# A nanobody against the major tail protein

The nanobody covered a surface of the major tail protein made of strands and neighboring loops, where valines, isoleucines and phenylalanines lay among charged lysines and glutamates.

Target sequence: MAKVFNVYKKDGSKVLTEVTSPAKITGLLADKTYPKGEFQVSAIEEGKAESEKVDIPEFKTQALIVDPPVEPSETA

Starting nanobody (VHH, 119 residues): QVQLVESGGGLVQAGGSLRLSCAASGSISNIIEMGWYRQAPGKQRELVAAIYSSGTARYADSVKGRFTISRDNAKNTVYLQMNSLKPGDTAVYYCNLLRVYDSTLNEYWGQGTQVTVSS

Computed backbone of the complex, before any changes:
Amino acid sequence: MAKVFNVYKKDGSKVLTEVTSPAKITGLLADKTYPKGEFQVSAIEEGKAESEKVDIPEFKTQALIVDPPVEPSETA
Amino acid sequence: QVQLVESGGGLVQAGGSLRLSCAASGSISNIIEMGWYRQAPGKQRELVAAIYSSGTARYADSVKGRFTISRDNAKNTVYLQMNSLKPGDTAVYYCNLLRVYDSTLNEYWGQGTQVTVSS
């Protein structure tokens, strides 16, 4: 079936559990650069044990909003 | 968006060799790993080999010592050298790429290339 992933912080705490791609890493600040190894990822192939954790390279989150003028009718 | 294009598949006699190529194009950044999976008819897709951005490679036990994964960072291309091929290696081989863009973990797959090993 589908490969799933776990995402960890460098302190070992798990932030995503057995998710499929695409998967949003939650709890991140907008417009922020996260250094290599701040997060790690492992994979679980069907019928296999969890792989070793691998550092996620440095990445930058996008800015949240450029202050949209429209009333939030799409509050979701 | 990332596109993966595999090439190099074909028909080969048992004991022979093939080299697969996978070129990544499009909006390519922050690659965690690239790799090769394979799927034979009626079987689950399985990892064959993966290479991390660090250059560290790992292999399925069934191909260790026979297959070698490598990459050309300048071309965003990964290769799979397959030696001592066996009929059991017959499968569609898929290129795979894993990365984070913005805050999202994304996995991309190629269309696959057929490898057929005749006995």

All structures and binding outcomes described here were computed, not measured. Residues are numbered sequentially along each chain rather than by an antibody scheme.

In the starting model, the binder's CDR3 loop ran along target residues 21 to 25 and also reached the target's Phe5, Val41, Ile56, Phe59 and Gln62. CDR1 lay against the target's Pro57 and its neighbors, CDR2 touched its Val54, and the framework met its Lys3 and Glu45. Each mutant was built on, and compared with, the best design so far, called the baseline.

## CDR2 and the CDR3 backbone contacts

The first mutant combined Y52I and E107V, and its predicted hold on the target was neither tighter nor looser. Ile52 rested against target Val54, as tyrosine had. Val107 gave up the salt bridge to target Lys3, but kept the contact with Phe5 and the backbone hydrogen bond to Ser21, against which it now also packed. The salt bridge may have been dispensable, or other changes may have offset its loss. The starting design remained the baseline.

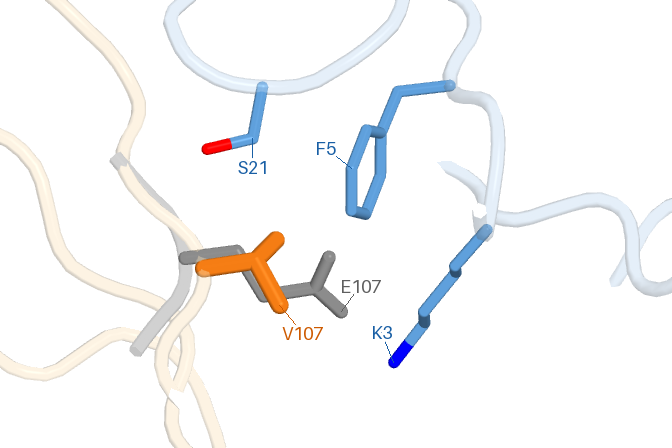
E107V beside target Lys3, Phe5 and Ser21, with the old side chain in gray, the new one in orange and target residues in blue. These views use one predicted model apiece and draw its polar contacts as dashes; the text counts only contacts that most of the models share.

For Y101T with S103L, predicted binding was far lower. The binder's Tyr101 had only grazed target Gln62, while Ser103 had hydrogen-bonded to target Lys24 and paired its backbone with that of Ile25. The mutant could not be placed reliably on the target, so no new contacts were available to explain the drop or assign it to either mutation. Both were discarded.

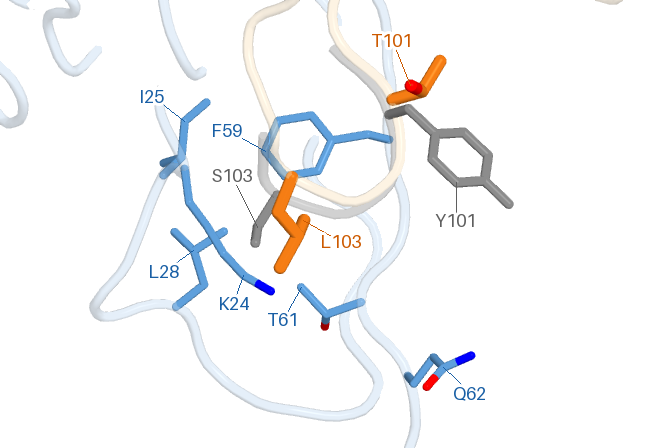
Y101T and S103L with target Lys24, Ile25, Leu28 and Gln62.

Modelled binding after N106S and E107Y was weaker. Binder residue 106 only brushed target Ser21 and Pro22 in either form. Tyr107 kept the backbone bond to target Ser21 and lay against Lys3, Phe5 and Ser21, but offered Lys3 a hydrogen bond instead of a salt bridge. Since the valine mutant had tolerated losing that charge, tyrosine's bulk or the change at 106 seemed a likelier cause. Neither was kept.

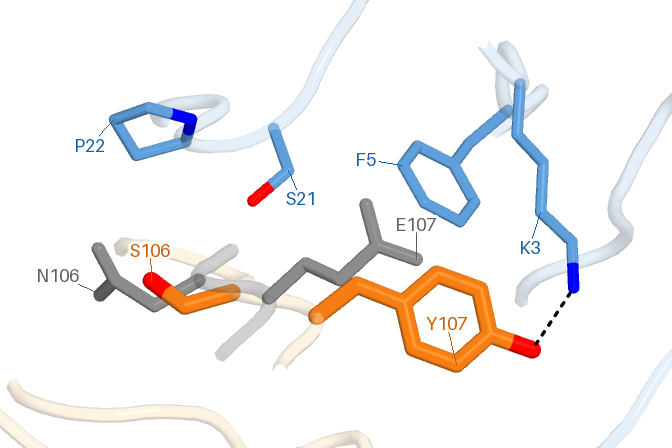
N106S and E107Y with target Lys3, Phe5, Ser21 and Pro22.

## Around the target's Val54, Val41 and Lys24

Y52E was predicted to be affinity-enhancing. The new glutamate packed against target Val54, like the tyrosine before it, and the binder's Ile32 now reached that valine too. Meanwhile, binder Tyr37 lost its hydrogen bond and packing with target Glu45. These small shifts did not clearly explain the gain, but Y52E was carried forward in the new baseline.

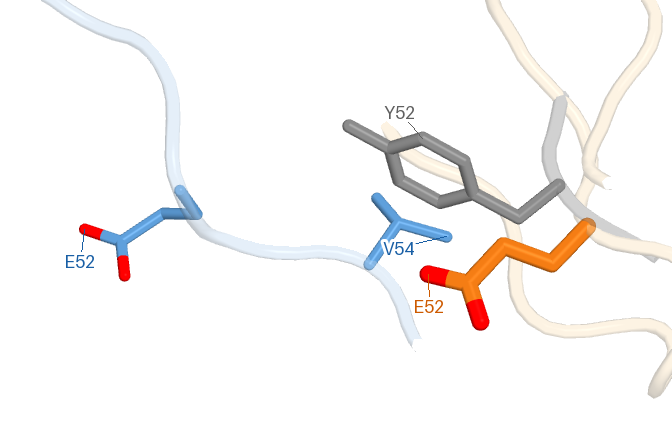
The binder's Y52E beside the target's own Glu52 and Val54.

Applied to this baseline, L98V disfavored binding in the model. The binder's Leu98 had touched both Phe5 and Val41 of the target, whereas valine, one carbon shorter, reached only Phe5. Leucine's length was probably needed to span the two nonpolar side chains, and a hydrogen bond gained between binder Asn96 and target Lys3 did not make up the difference. Leu98 stayed.

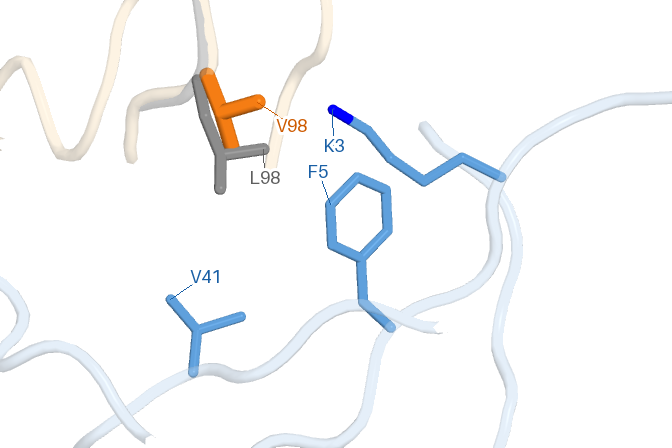
L98V with target Lys3, Phe5 and Val41.

The mutation S103G left the binder's computed hold about as tight as before. Glycine lost serine's hydrogen bond to target Lys24 but preserved the backbone pairing with Ile25, which requires no side chain. The binder's Asp102 picked up a salt bridge and a backbone hydrogen bond to that lysine, perhaps compensating. The serine hydroxyl therefore looked expendable, although the baseline did not change.

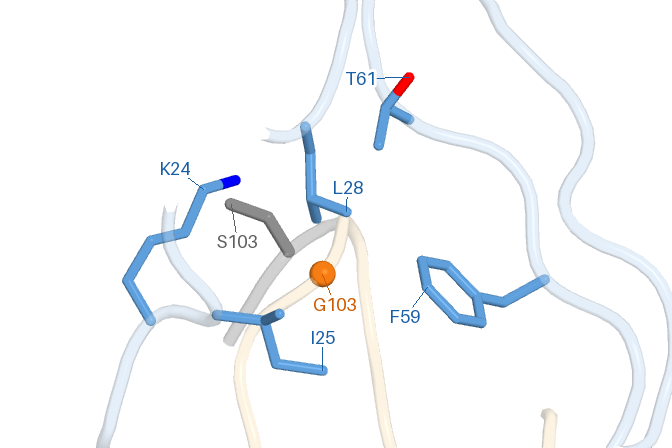
S103G with target Lys24, Ile25, Leu28 and Thr61.

For E52W, predicted binding held steady. Tryptophan also sat against target Val54. The binder's Tyr37 and Leu47 gained contacts with target Glu45, while its Ile32, Leu98 and Ile-sized neighbor Leu105 each lost some nonpolar packing, so gains and losses may have balanced. With tryptophan matching glutamate, neither charge nor size alone explained the preferences here. The binder kept Glu52.

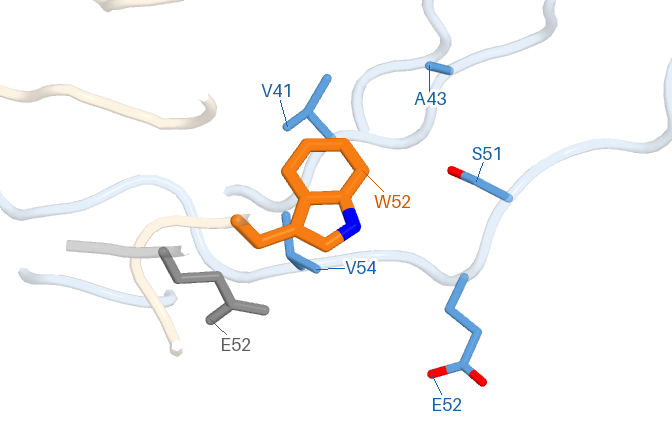
The binder's E52W among target Val41, Ala43, Ser51, Glu52 and Val54.

## CDR1 and the middle of CDR3

Binding after N30S and A57T was predicted to be stronger. In CDR1, Ser30 retained asparagine's hydrogen bond to the backbone of target Glu58, a job that a short hydroxyl side chain can do, but no longer leaned on Phe59. Binder residue 57, in CDR2, had no lasting contact with the target before or after. The contacts did not account for the improvement, and neither mutation could be credited alone. Both entered the baseline.

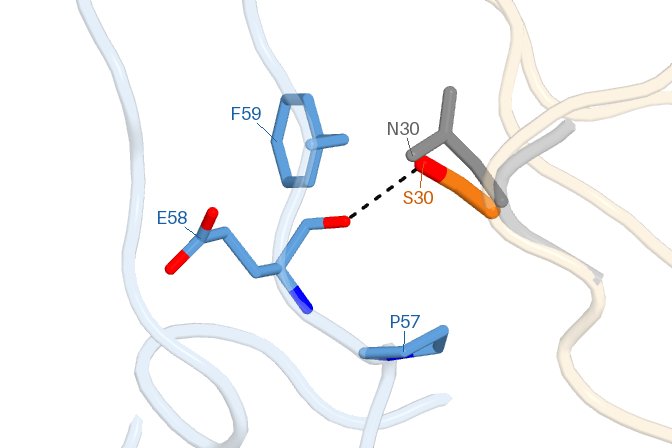
N30S with target Pro57, Glu58 and Phe59.

The pair V100D and S103K was computed to be strongly affinity-reducing. The binder's Val100 had nestled against target Ile56 and Phe59, and aspartate kept only the Ile56 contact. Lys103 preserved the backbone pairing with target Ile25 and touched Leu28, but lay against Lys24 without serine's hydrogen bond. The binder's hydrogen bonds to the backbones of target Glu58 and Gln62 also disappeared. A carboxylate on a nonpolar patch and two adjacent positive charges were both plausible costs, and the pair was dropped.

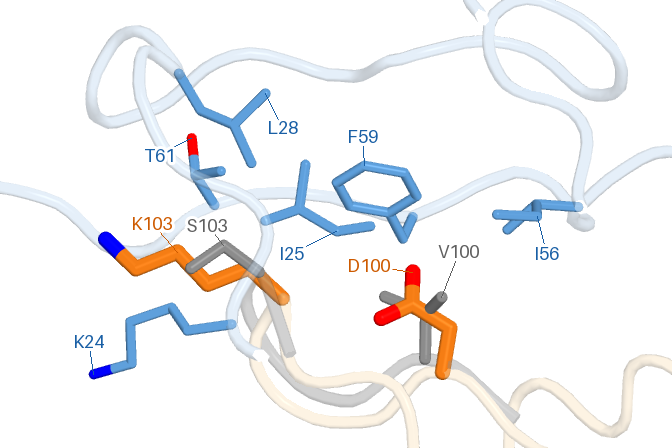
V100D and S103K with target Lys24, Ile25, Leu28, Ile56 and Phe59.

Introduced into the baseline together, S103G and L105F disfavored predicted binding. Gly103 again lost the bond to target Lys24. Phe105 kept leucine's contacts with target Phe5 and Val41 and its backbone pairing with Ala23, yet binder Leu98 lost touch with target Val41, and binder Thr104 with Pro22 and Ala23. Because S103G alone had been neutral on an earlier baseline, suspicion fell on the larger ring, which may have displaced its neighbors. The baseline stood.

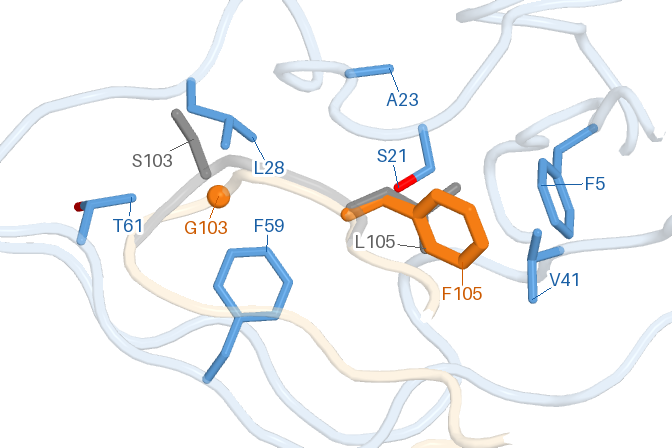
S103G and L105F with target Phe5, Ala23, Leu28 and Val41.

With S103T and L105I, the binder's modelled hold became tighter. Both backbone pairings, to target Ile25 and Ala23, survived. Thr103 traded the hydrogen bond to target Lys24 for packing against Leu28 and Thr61, plausibly through its extra methyl group. Ile105 left target Phe5, kept Val41 and added Ile25 and Ile56. Both new residues are beta-branched, a shape that suits an extended backbone and may have steadied the pairing. Their contributions could not be separated, and they joined the baseline together.

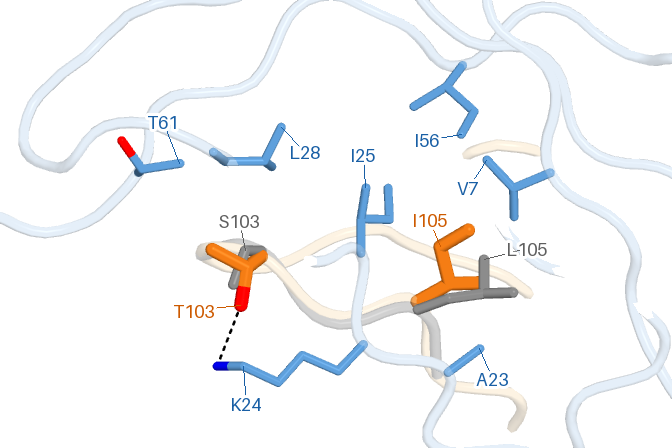
S103T and L105I with target Ala23, Ile25, Leu28, Ile56 and Thr61.

## CDR3 between the target's Gln62 and Ala23

For Y101M, computed binding was lower. The binder's Tyr101 had made only glancing contact with target Gln62, and methionine made no persistent contact at all. So small a difference at the interface left the loss unexplained. Tyrosine was retained.

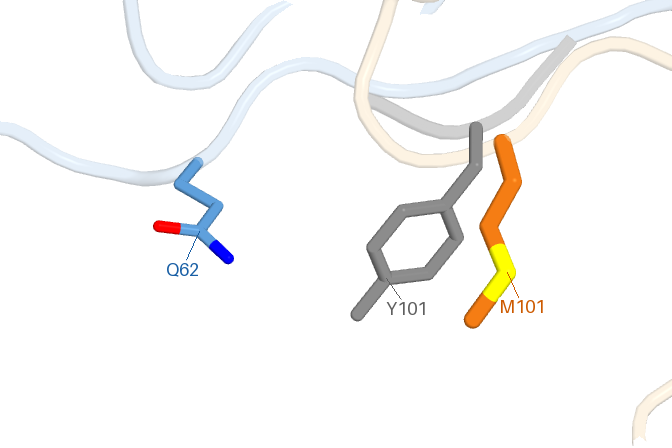
Y101M near target Gln62.

Predicted binding after L98V and D102G was far weaker. Val98 again fell short of target Val41. The binder's Asp102 had packed against target Gln62 and hydrogen-bonded to its backbone, whereas glycine merely skimmed Phe59 and Pro69. Hydrogen bonds to target Glu58 and Ser21 were lost as well. L98V alone had done less harm on an earlier baseline, suggesting that glycine added to the damage by removing an anchor or loosening the loop. Neither mutation was kept.

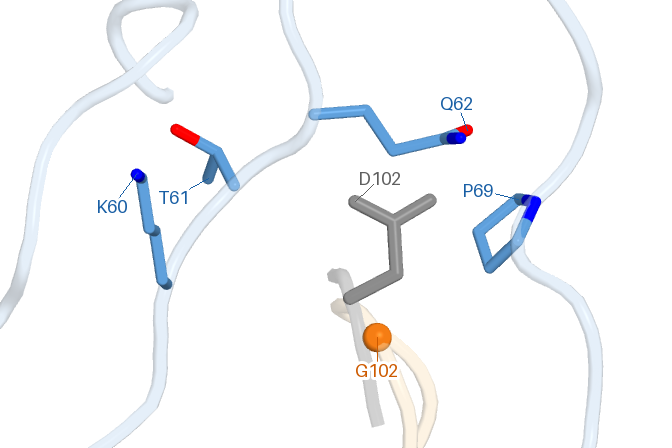
D102G with target Lys60, Thr61, Gln62 and Pro69.

D102N was affinity-reducing in the prediction. Although close to aspartate in size, asparagine lost the bond to the backbone of target Gln62 and only brushed that residue and Lys24. Binder Thr103 shifted from target Thr61 to Phe59, and binder Ser30 lost its bond to Glu58. A carboxylate generally accepts hydrogen bonds more strongly than an amide, which may explain the preference. Asp102 stayed.

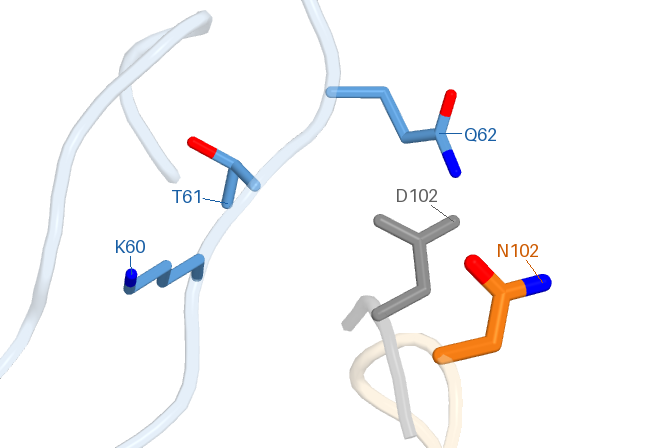
D102N with target Lys60, Thr61 and Gln62.

Applied to the baseline, Y101R was neutral for predicted binding. Arginine gave up tyrosine's faint touch on target Gln62 and found no stable partner. Methionine had done the same and fared worse, so direct contacts did not explain what this position tolerated. The baseline kept Tyr101.

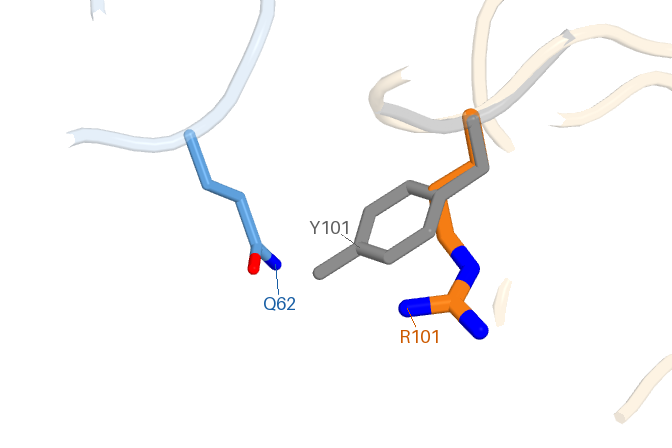
Y101R near target Gln62.

The mutation I105W made the expected hold on the target far looser. Tryptophan maintained the backbone pairing with target Ala23 and the contact with Ile25, but abandoned Val41 and Ile56 to spread over Phe5, Val7, Val19 and Ala23. Binder Thr104 also lost target Pro22. As with phenylalanine, the ring was probably too bulky for the space that leucine and isoleucine had occupied, and reaching other residues did not compensate. Ile105 was retained.

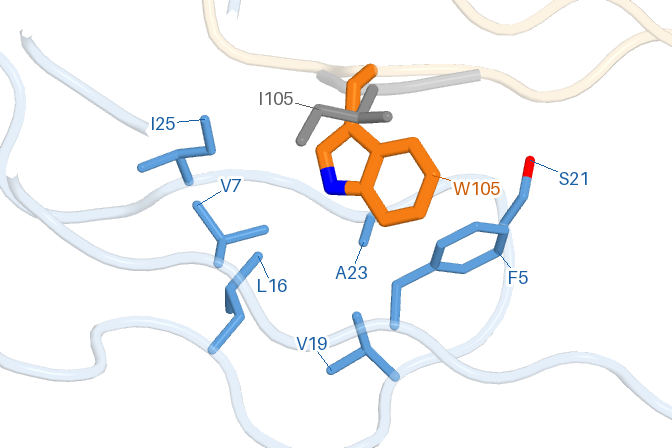
I105W with target Phe5, Val7, Val19, Ala23 and Ile25.

## The interface as a whole

The best design carried N30S, Y52E, A57T, S103T and L105I, and was predicted to bind far better than the starting nanobody.

Final sequence: QVQLVESGGGLVQAGGSLRLSCAASGSISSIIEMGWYRQAPGKQRELVAAIESSGTTRYADSVKGRFTISRDNAKNTVYLQMNSLKPGDTAVYYCNLLRVYDTTINEYWGQGTQVTVSS

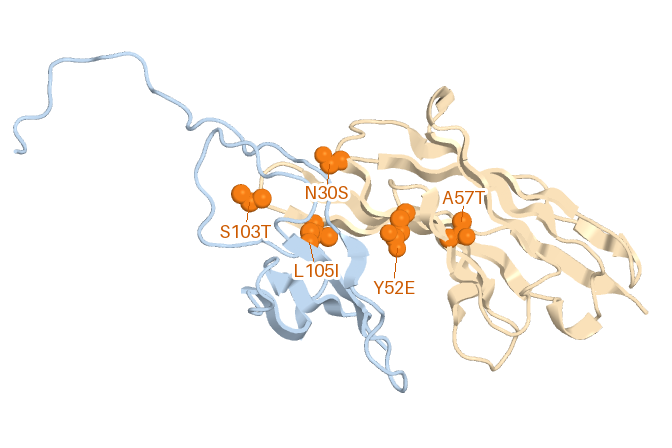
The whole final complex, with the target in pale blue, the binder in pale orange and side chains that differ from the start as orange spheres.

The predictions favored a binder whose CDR3 backbone bonded to target Ser21, Ala23 and Ile25 while aliphatic side chains covered the adjoining nonpolar surface. The binder's Ile32, Leu98, Val100 and Ile105 together covered target Phe5, Val41, Ile56 and Phe59. Position 98 did better with leucine's reach than with valine, and threonine at 103 with isoleucine at 105 was the best combination tried there.

Among the polar contacts, the predictions most clearly favored binder Asp102, bonded to the backbone of target Gln62. The binder's Ser30 bonded to target Glu58, and its Tyr37 and Glu107 engaged target Lys3, although the salt bridge was not shown to be essential. Binder position 52 did best with glutamate or tryptophan, and 101 with tyrosine or arginine, for reasons the contacts left open.

The predictions argued against aromatic bulk at binder position 105, a shorter side chain at 98, loss of the carboxylate at 102 and methionine at 101. On the less certain evidence of paired mutations, they also disfavored aspartate at 100 with lysine at 103, threonine at 101 with leucine at 103, and serine at 106 with tyrosine at 107.